# Fitting a minibinder to a bacterial ferredoxin

The patch of ferredoxin covered by this binder combined two loops with the edges of neighboring helices. It offered prolines, valines and an isoleucine as greasy footholds, interspersed with negatively charged aspartates.

Target sequence: MAYVIAEPCIGTKDTACADACPVDCIHPKKGEDGNEEAVQLFIDPVECIDCGACVPVCPVSAIYAADDLPDKWAEFQEKNAAHFGR

Starting binder: LKEILKKLDEDALRRLAREYPGQKVDIEVKPSDVPRISRNIMSLPNPRILADRENDRYRVLSLVSVVDGREYVITLLVDKNGRGRLKIVPINQ

Co-folded model of the target and the binder:
């Protein structure tokens, strides 16, 4: 199961998680198309390798393993996948 | 900075923290250097392992280490050809 960026990211969009990702599956980064318009960053669940590196670097603790995602944020699993057309 | 990253042992991480606070690292590691870098990463102080796995496509080692009160996430991803990608990102909390 992949990691999921949930509600706390909305309005923050700190890119440390993208900087930590060894497979570059977190978008949109600063300088990428869509960054200014996006309300949050998203993790591509197909490319994610479940390394967990993105979790501790998030200043708002927005990132969870899909299996640990709180029920109140269950919709974010689909939102992350949908961003990449998954 | 390059001399610090050649070893990536405890002394090197301390120097990174003192001399280049906030520095993020994203470099390639030659296959011949991967065993040494992997050993040194595993020996970093106060480790918290986030991932240590190998399958037919890659090996990933990711951990948190703390030196002099500064926390870093350190990730080494090795592809099936033995080439490494090393990322170091400071935790700003």
């Amino acid at each position: 199961m992949a990691y999921v960026i949930a509600e706390p990211c909305i309005g923050t969009k700190d890119t440390a998680c993208a900087d930590a990702c060894p497979v570059d599956c977190i978008h949109p980064k600063k300088g990428e198309d869509g960054n200014e318009e996006a309300v949050q960053l998203f993790i591509d669940p197909v490319e994610c390798i479940d390394c967990g590196a993105c979790v501790p670097v998030c200043p708002v603790s927005a990132i969870y393993a899909a299996d640990d995602l709180p029920d109140k944020w269950a919709e974010f699993q689909e939102k992350n996948a949908a961003h990449f057309g998954r | 900075l390059k001399e610090i990253l050649k070893k990536l042992d405890e002394d090197a991480l301390r120097r990174l923290a003192r001399e280049y606070p906030g520095q993020k690292v994203d470099i390639e590691v030659k296959p011949s250097d991967v065993p040494r870098i992997s050993r040194n990463i595993m020996s970093l102080p106060n480790p918290r392992i986030l991932a240590d796995r190998e399958n037919d496509r890659y090996r990933v080692l990711s951990l948190v280490s703390v030196v002099d009160g500064r926390e870093y996430v350190i990730t080494l991803l090795v592809d099936k050809n033995g080439r490494g990608r090393l990322k170091i990102v400071p935790i700003n909390q």

The 93-residue minibinder met this surface mainly through strands 2 to 5. Each mutant was made from the best design so far, the incumbent, and compared with it. Every structure and binding verdict was computed, not measured.

## R53E, Y58V, T75Y and L77V

Binder Arg53 hydrogen-bonded to the backbone of target Ile49 and Asp50, Tyr58 touched that isoleucine, and Thr75 and Leu77 met target Pro22. This mutant was predicted to underperform the incumbent badly. No reliable pose emerged, though glutamate may have repelled target Asp50.

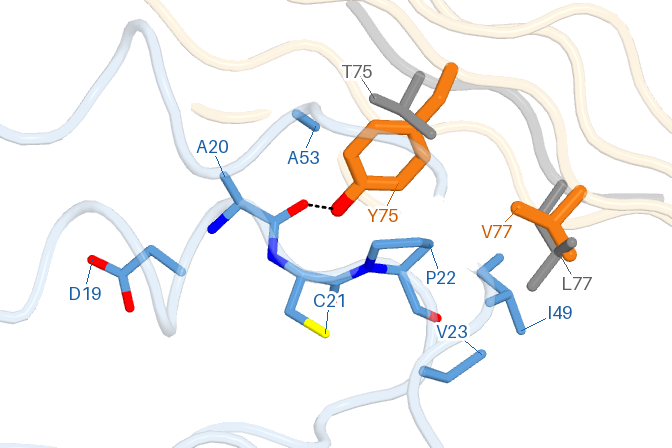
T75Y and L77V near target Pro22, with old side chains gray, new ones orange and target residues blue. Only one of the repeated predictions is pictured each time, with dashes for its possible hydrogen bonds; the text counts only contacts that most of the models share.

## K24F, A51F, L77G and R85Q

Binder Lys24 and Arg85 formed salt bridges with target Asp19 and Asp24, while Ala51 and Leu77 touched target Cys51 and Pro22. Predicted affinity fell sharply. Phe51 reached more of the target, but that apparently could not offset losing both bridges, the leucine contact and binder Arg53's hydrogen bonds.

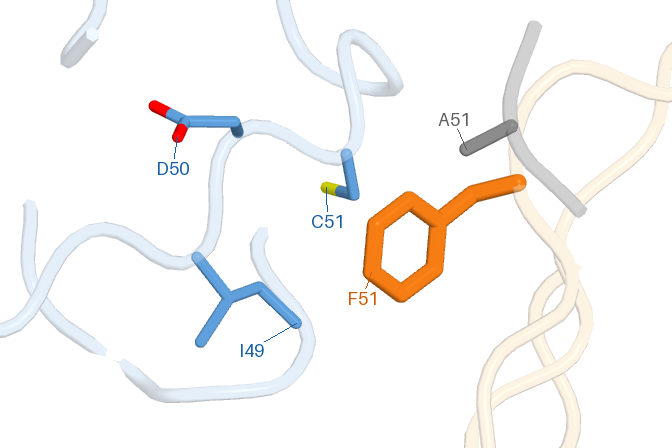
A51F beside target Ile49, Asp50 and Cys51.

## R48K, R85Y, K87P and I91A

On strand 5, Arg85 and Lys87 bonded to the target's backbone and Asp24. Ile91 touched target Pro56, which Arg48 grazed. The modelled interface bound about as well as before. Those polar bonds vanished, but nonpolar contacts may have compensated: Pro87 met target Ala20 and Pro22, and Ala91 met target Val57. The incumbent stayed.

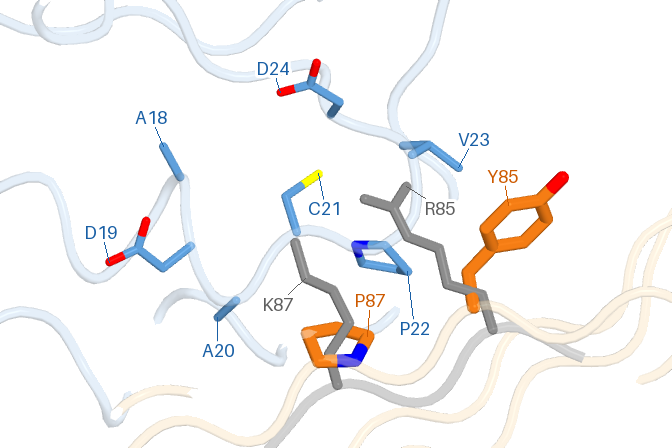
K87P and R85Y near target Ala20, Pro22 and Asp24.

## V73L and V89I

Binder Val73, on strand 4, rested against target Ala53, Pro56 and Val57; Val89, on strand 5, against target Asp19, Ala20 and Val57. The predicted effect was an improvement, and both replacements were carried forward. Each larger side chain actually lost a partner, and binder Lys87 lost its salt bridge, so the contacts did not explain the gain.

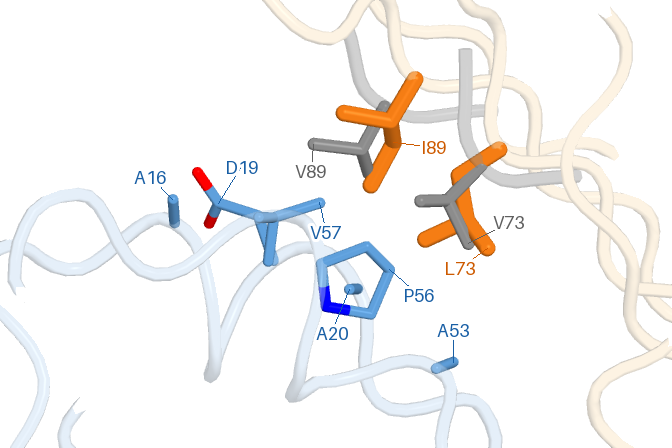
V73L and V89I among target Asp19, Ala20, Ala53 and Val57.

## L50T and L77T

Binder Leu50 and Leu77 lay against target Pro56 and Pro22, respectively. The computed verdict was strongly unfavorable. Both threonines only grazed the target, suggesting that these shorter, more polar side chains covered the proline rings poorly.

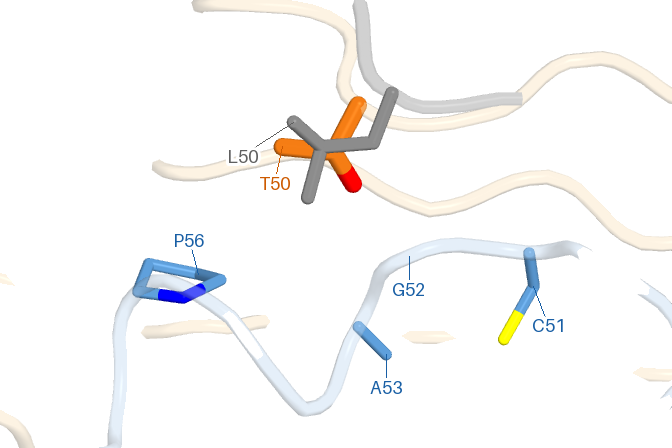
L50T near target Cys51 and Pro56.

## K24G, L50D, A51I and R85V

Binder Lys24 and Arg85 paired with target aspartates, while Leu50 and Ala51 touched target Pro56 and Cys51. The modelled complex seemed far more loosely bound. Of the new residues, only Ile51 kept steady contact. Losing salt bridges while adding an acid near an acidic surface probably hurt.

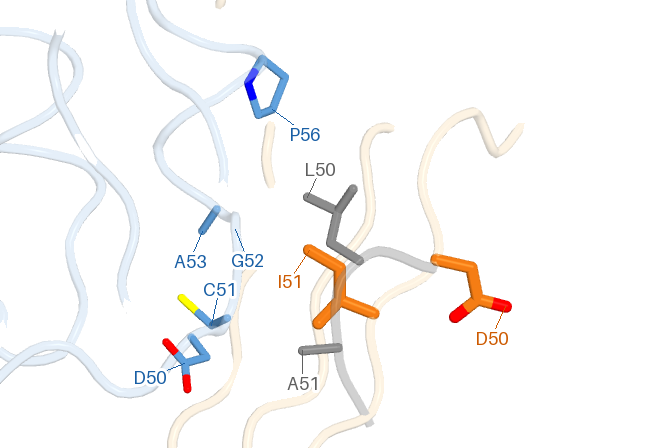
A51I and L50D near target Cys51, Gly52 and Pro56.

## L77V and R85W

Binder Leu77 and Arg85 both engaged target Pro22, the arginine also reaching target Asp24. This mutant fell far short of the incumbent in predicted binding. The pose shifted and neither new residue held contact, perhaps because valine was too short and tryptophan too bulky.

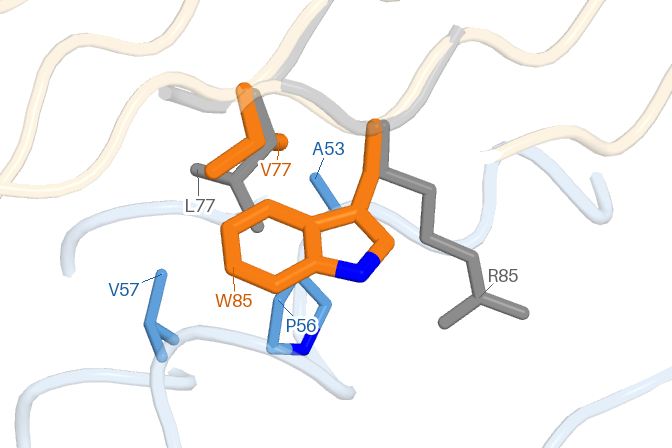
L77V and R85W with target Ala53, Pro56 and Val57, the old binder overlaid on the new pose.

## V60L and K87R

Binder Val60 touched target Ile49, and Lys87 lay along target Asp19 through Pro22. Predicted affinity dropped steeply. Leu60 added target Cys51 and Arg87 bridged to target Asp24, yet binder Arg53 and Arg85 each lost an interaction. The larger side chains may have disturbed their neighbors.

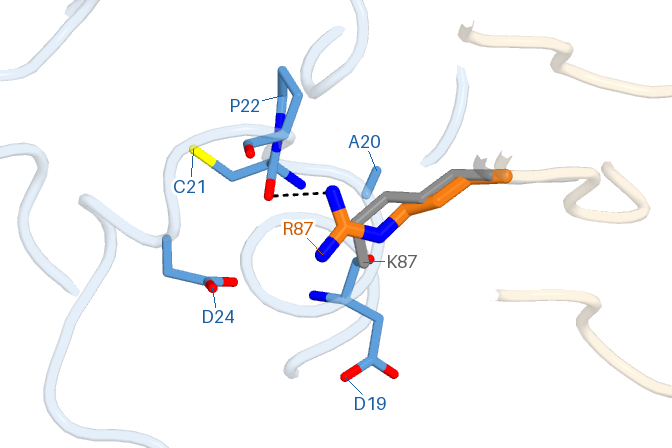
K87R beside target Asp19, Cys21 and Asp24.

## V60M and R85H

Binder Val60 met target Ile49, while Arg85 bonded to target Pro22 and Asp24. The modelled interface bound far worse, with no dependable pose. Histidine's shorter reach or methionine's extra length could have contributed.

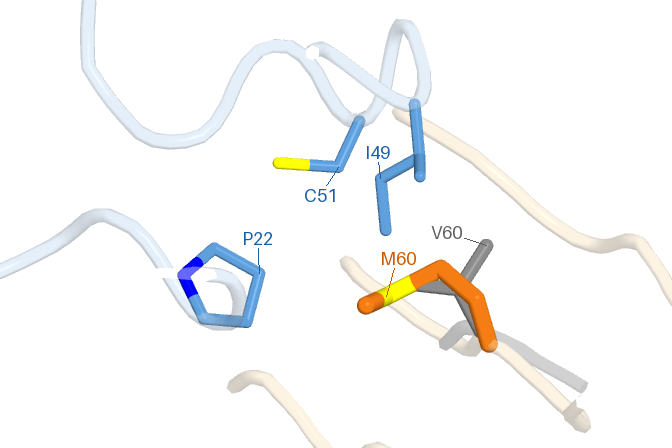
V60M with target Pro22, Ile49 and Cys51.

## Y58F and L77A

Binder Tyr58 leaned on target Ile49, and Leu77 on target Pro22. The predicted effect was a reduction in binding. Phe58 moved to target Val23, and binder Arg53 and Arg85 each lost a hydrogen bond. Ala77 still touched the proline, which, with new contacts elsewhere, may have limited the damage.

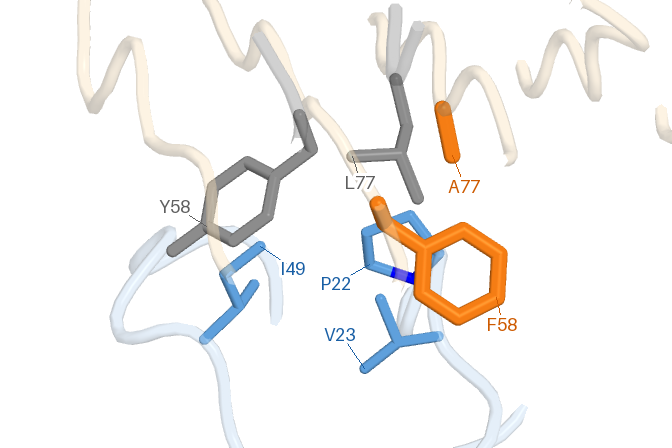
L77A and Y58F near target Pro22, Val23 and Ile49.

## A51Q and T75F

Two small binder residues, Ala51 and Thr75, sat against target Cys51 and Pro22. The computed verdict was heavily unfavorable. With no trustworthy pose to inspect, crowding by the larger replacements remained a guess.

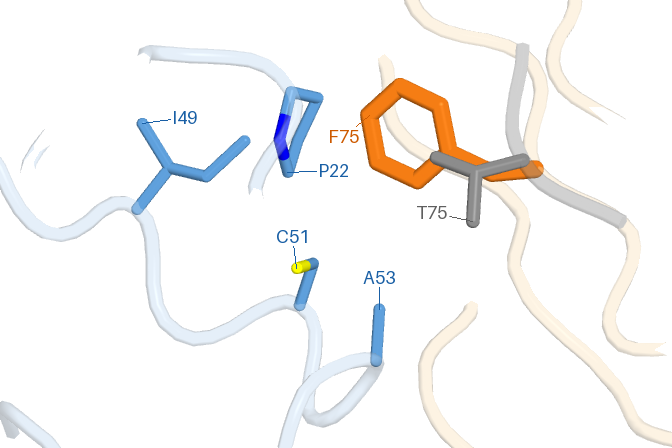
T75F with target Pro22, Ile49 and Cys51.

## K24R, Y58F, L73N and R85S

Binder Lys24 and Arg85 held target aspartates, Tyr58 touched target Ile49, and Leu73 met target Ala53 and Val57. The predicted complex seemed much looser. The binder docked differently, with Arg24 reaching target Asp50 and Phe58 near target Ala20. Polar asparagine at a greasy site may have helped dislodge it.

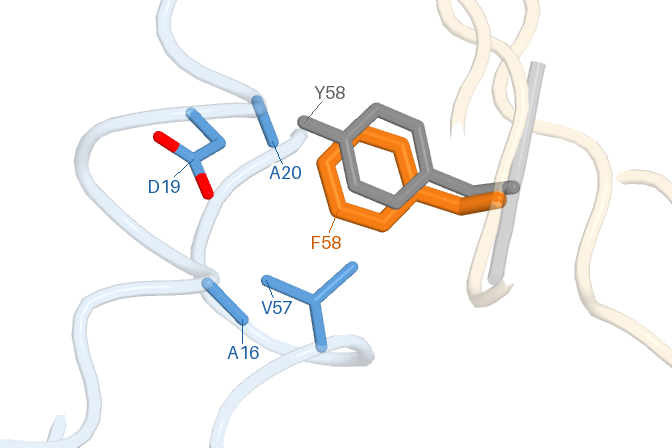
Y58F with target Asp19, Ala20 and Val57, the old binder overlaid on the new pose.

## L73M and I91E

Binder Leu73 and Ile91 together covered target Ala53, Pro56 and Val57. This mutant was predicted to trail the incumbent by a wide margin. Met73 touched all three, but Glu91 made no lasting contact, suggesting that a charge suited this nonpolar patch poorly.

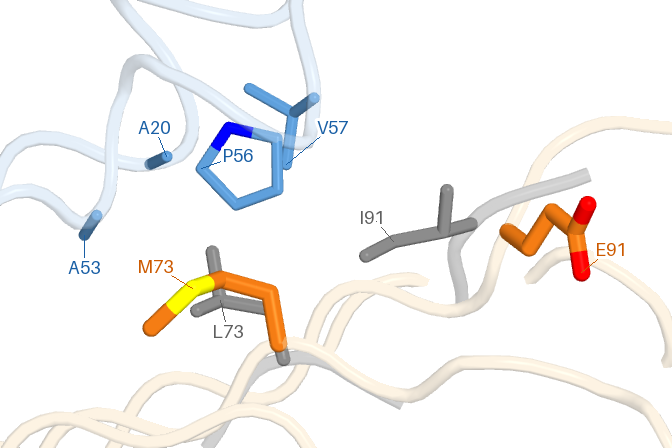
L73M and I91E near target Ala53, Pro56 and Val57.

## K24N, Y58R, S62I and I91W

Binder Lys24, Tyr58 and Ile91 contacted target Asp19, Ile49 and Pro56, respectively; Ser62 brushed target Cys51 and Ala53. Computed affinity plunged. Ile62 and Trp91 gained contact, but Asn24 and Arg58 only skimmed the target, and strand 2 lost packing. The added bulk may have propped that strand away.

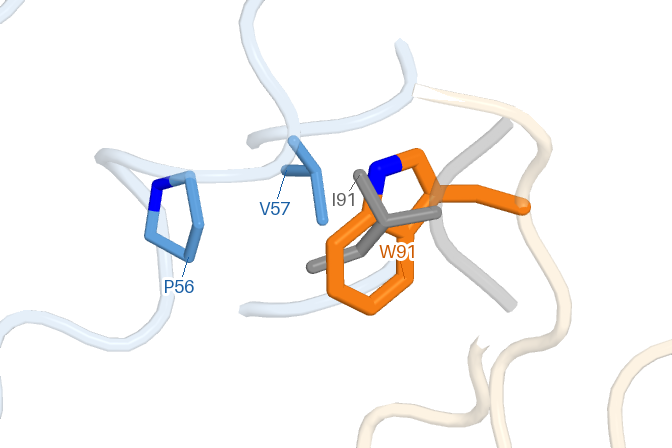
I91W beside target Pro56 and Val57.

## L50K, R53E, T75S and L77E

Binder Leu50, Thr75 and Leu77 covered the two target prolines, while Arg53 gripped target Ile49 and Asp50. The interface was predicted to bind much worse, and its pose was uncertain. Charging greasy positions and reversing arginine's charge were plausible causes.

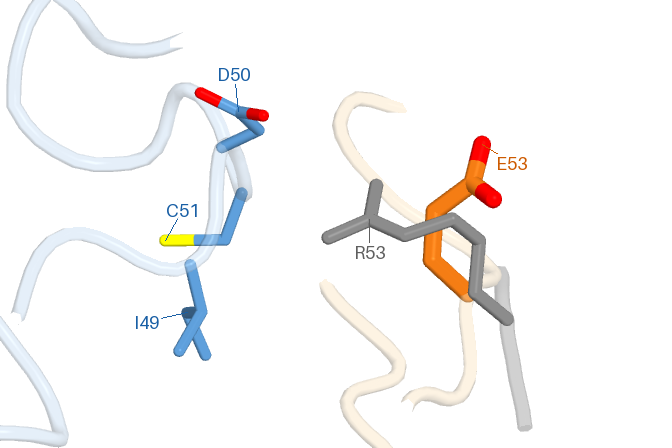
R53E near target Ile49 and Asp50, the mutant overlaid on the earlier design's pose.

## A51K and V64F

Binder Ala51 touched target Cys51, and Val64 touched target Pro56. The computed effect was a large reduction in binding. No convincing pose remained, possibly because the longer side chains did not fit.

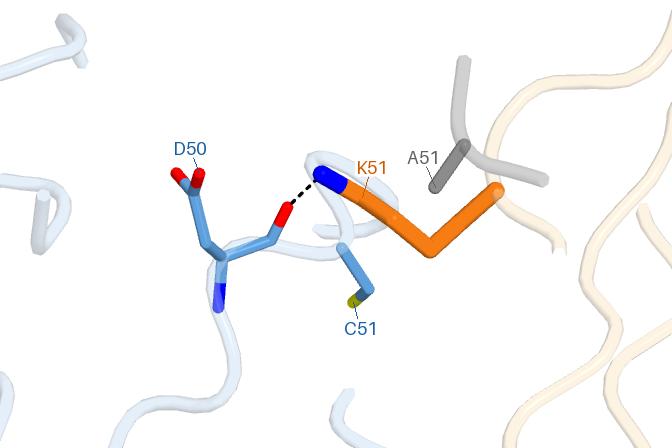
A51K with target Asp50 and Cys51.

## L73F and I91N

Binder Leu73 met target Ala53 and Val57, and Ile91 met target Pro56. The predicted verdict was decidedly unfavorable, and the pose was unresolved. A rigid ring and a polar amide may have matched this patch poorly.

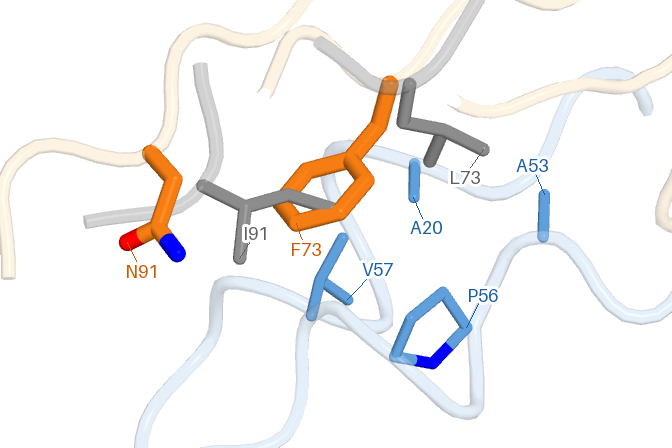
L73F and I91N with target Ala53, Pro56 and Val57.

## P47K, D56G, Y58H and L73V

Binder Pro47, on strand 2, and Asp56, in a loop, had no stable target contacts. Tyr58 touched target Ile49, and Leu73 target Ala53 and Val57. The modelled complex seemed more tightly bound, and all four replacements were kept. His58 held the isoleucine, Val73 regained target Pro56, and binder Ser62 and Ile89 picked up target Cys51 and Val57. Closer packing or a more positive charge may have helped, but no replacement was tested alone.

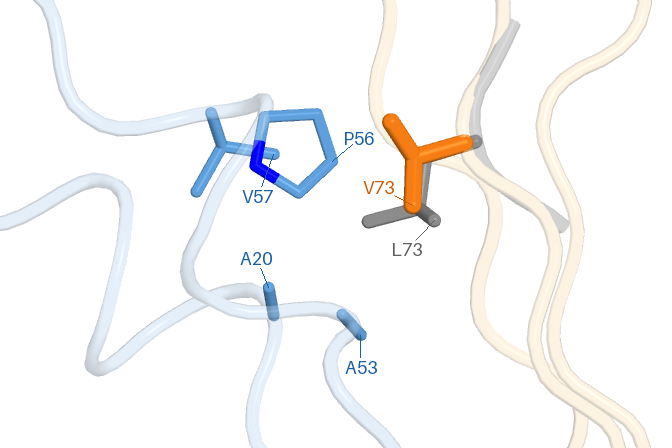
L73V beside target Ala53, Pro56 and Val57.

## What this target wants

The best design overall carried P47K, D56G, Y58H and V89I, with position 73 back at valine. It was predicted to bind better than the start, through a confidently modelled interface.

Final binder: LKEILKKLDEDALRRLAREYPGQKVDIEVKPSDVPRISRNIMSLPNKRILADRENGRHRVLSLVSVVDGREYVITLLVDKNGRGRLKIIPINQ

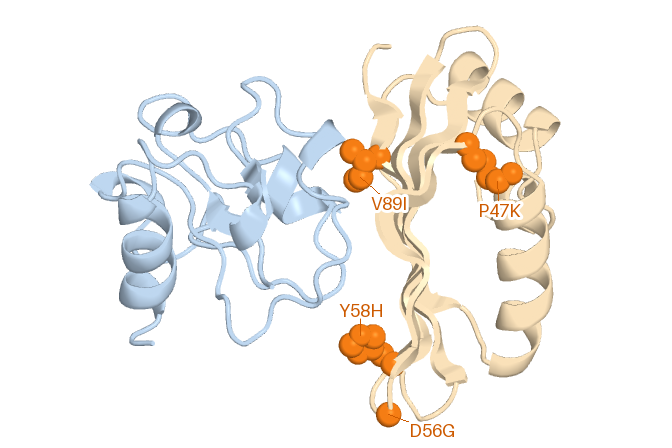
The final complex, with the target pale blue, the binder pale orange and side chains that differ from the start as orange spheres.

The predictions favored a sheet of modest, mostly nonpolar side chains. Binder Leu50, Val64, Val73 and Ile91 surrounded target Pro56, while Thr75 and Leu77 covered target Pro22. Binder His58 and Val60 met target Ile49, small Ala51 and Ser62 met target Cys51, and Ile89 spanned target Ala20 and Val57.

Around that core, they favored positive residues: binder Lys24 and Arg85 for target Asp19 and Asp24, and binder Arg53 and Lys87 for the target's backbone. Positions 85 and 87 were negotiable, since one mutant replaced both at no clear predicted cost.

Because replacements always came in groups, the warnings are inferences. The predictions disfavored adding acids to the binding face, stripping nonpolar cover from the prolines, and enlarging small central residues, even when the bulk made new contacts.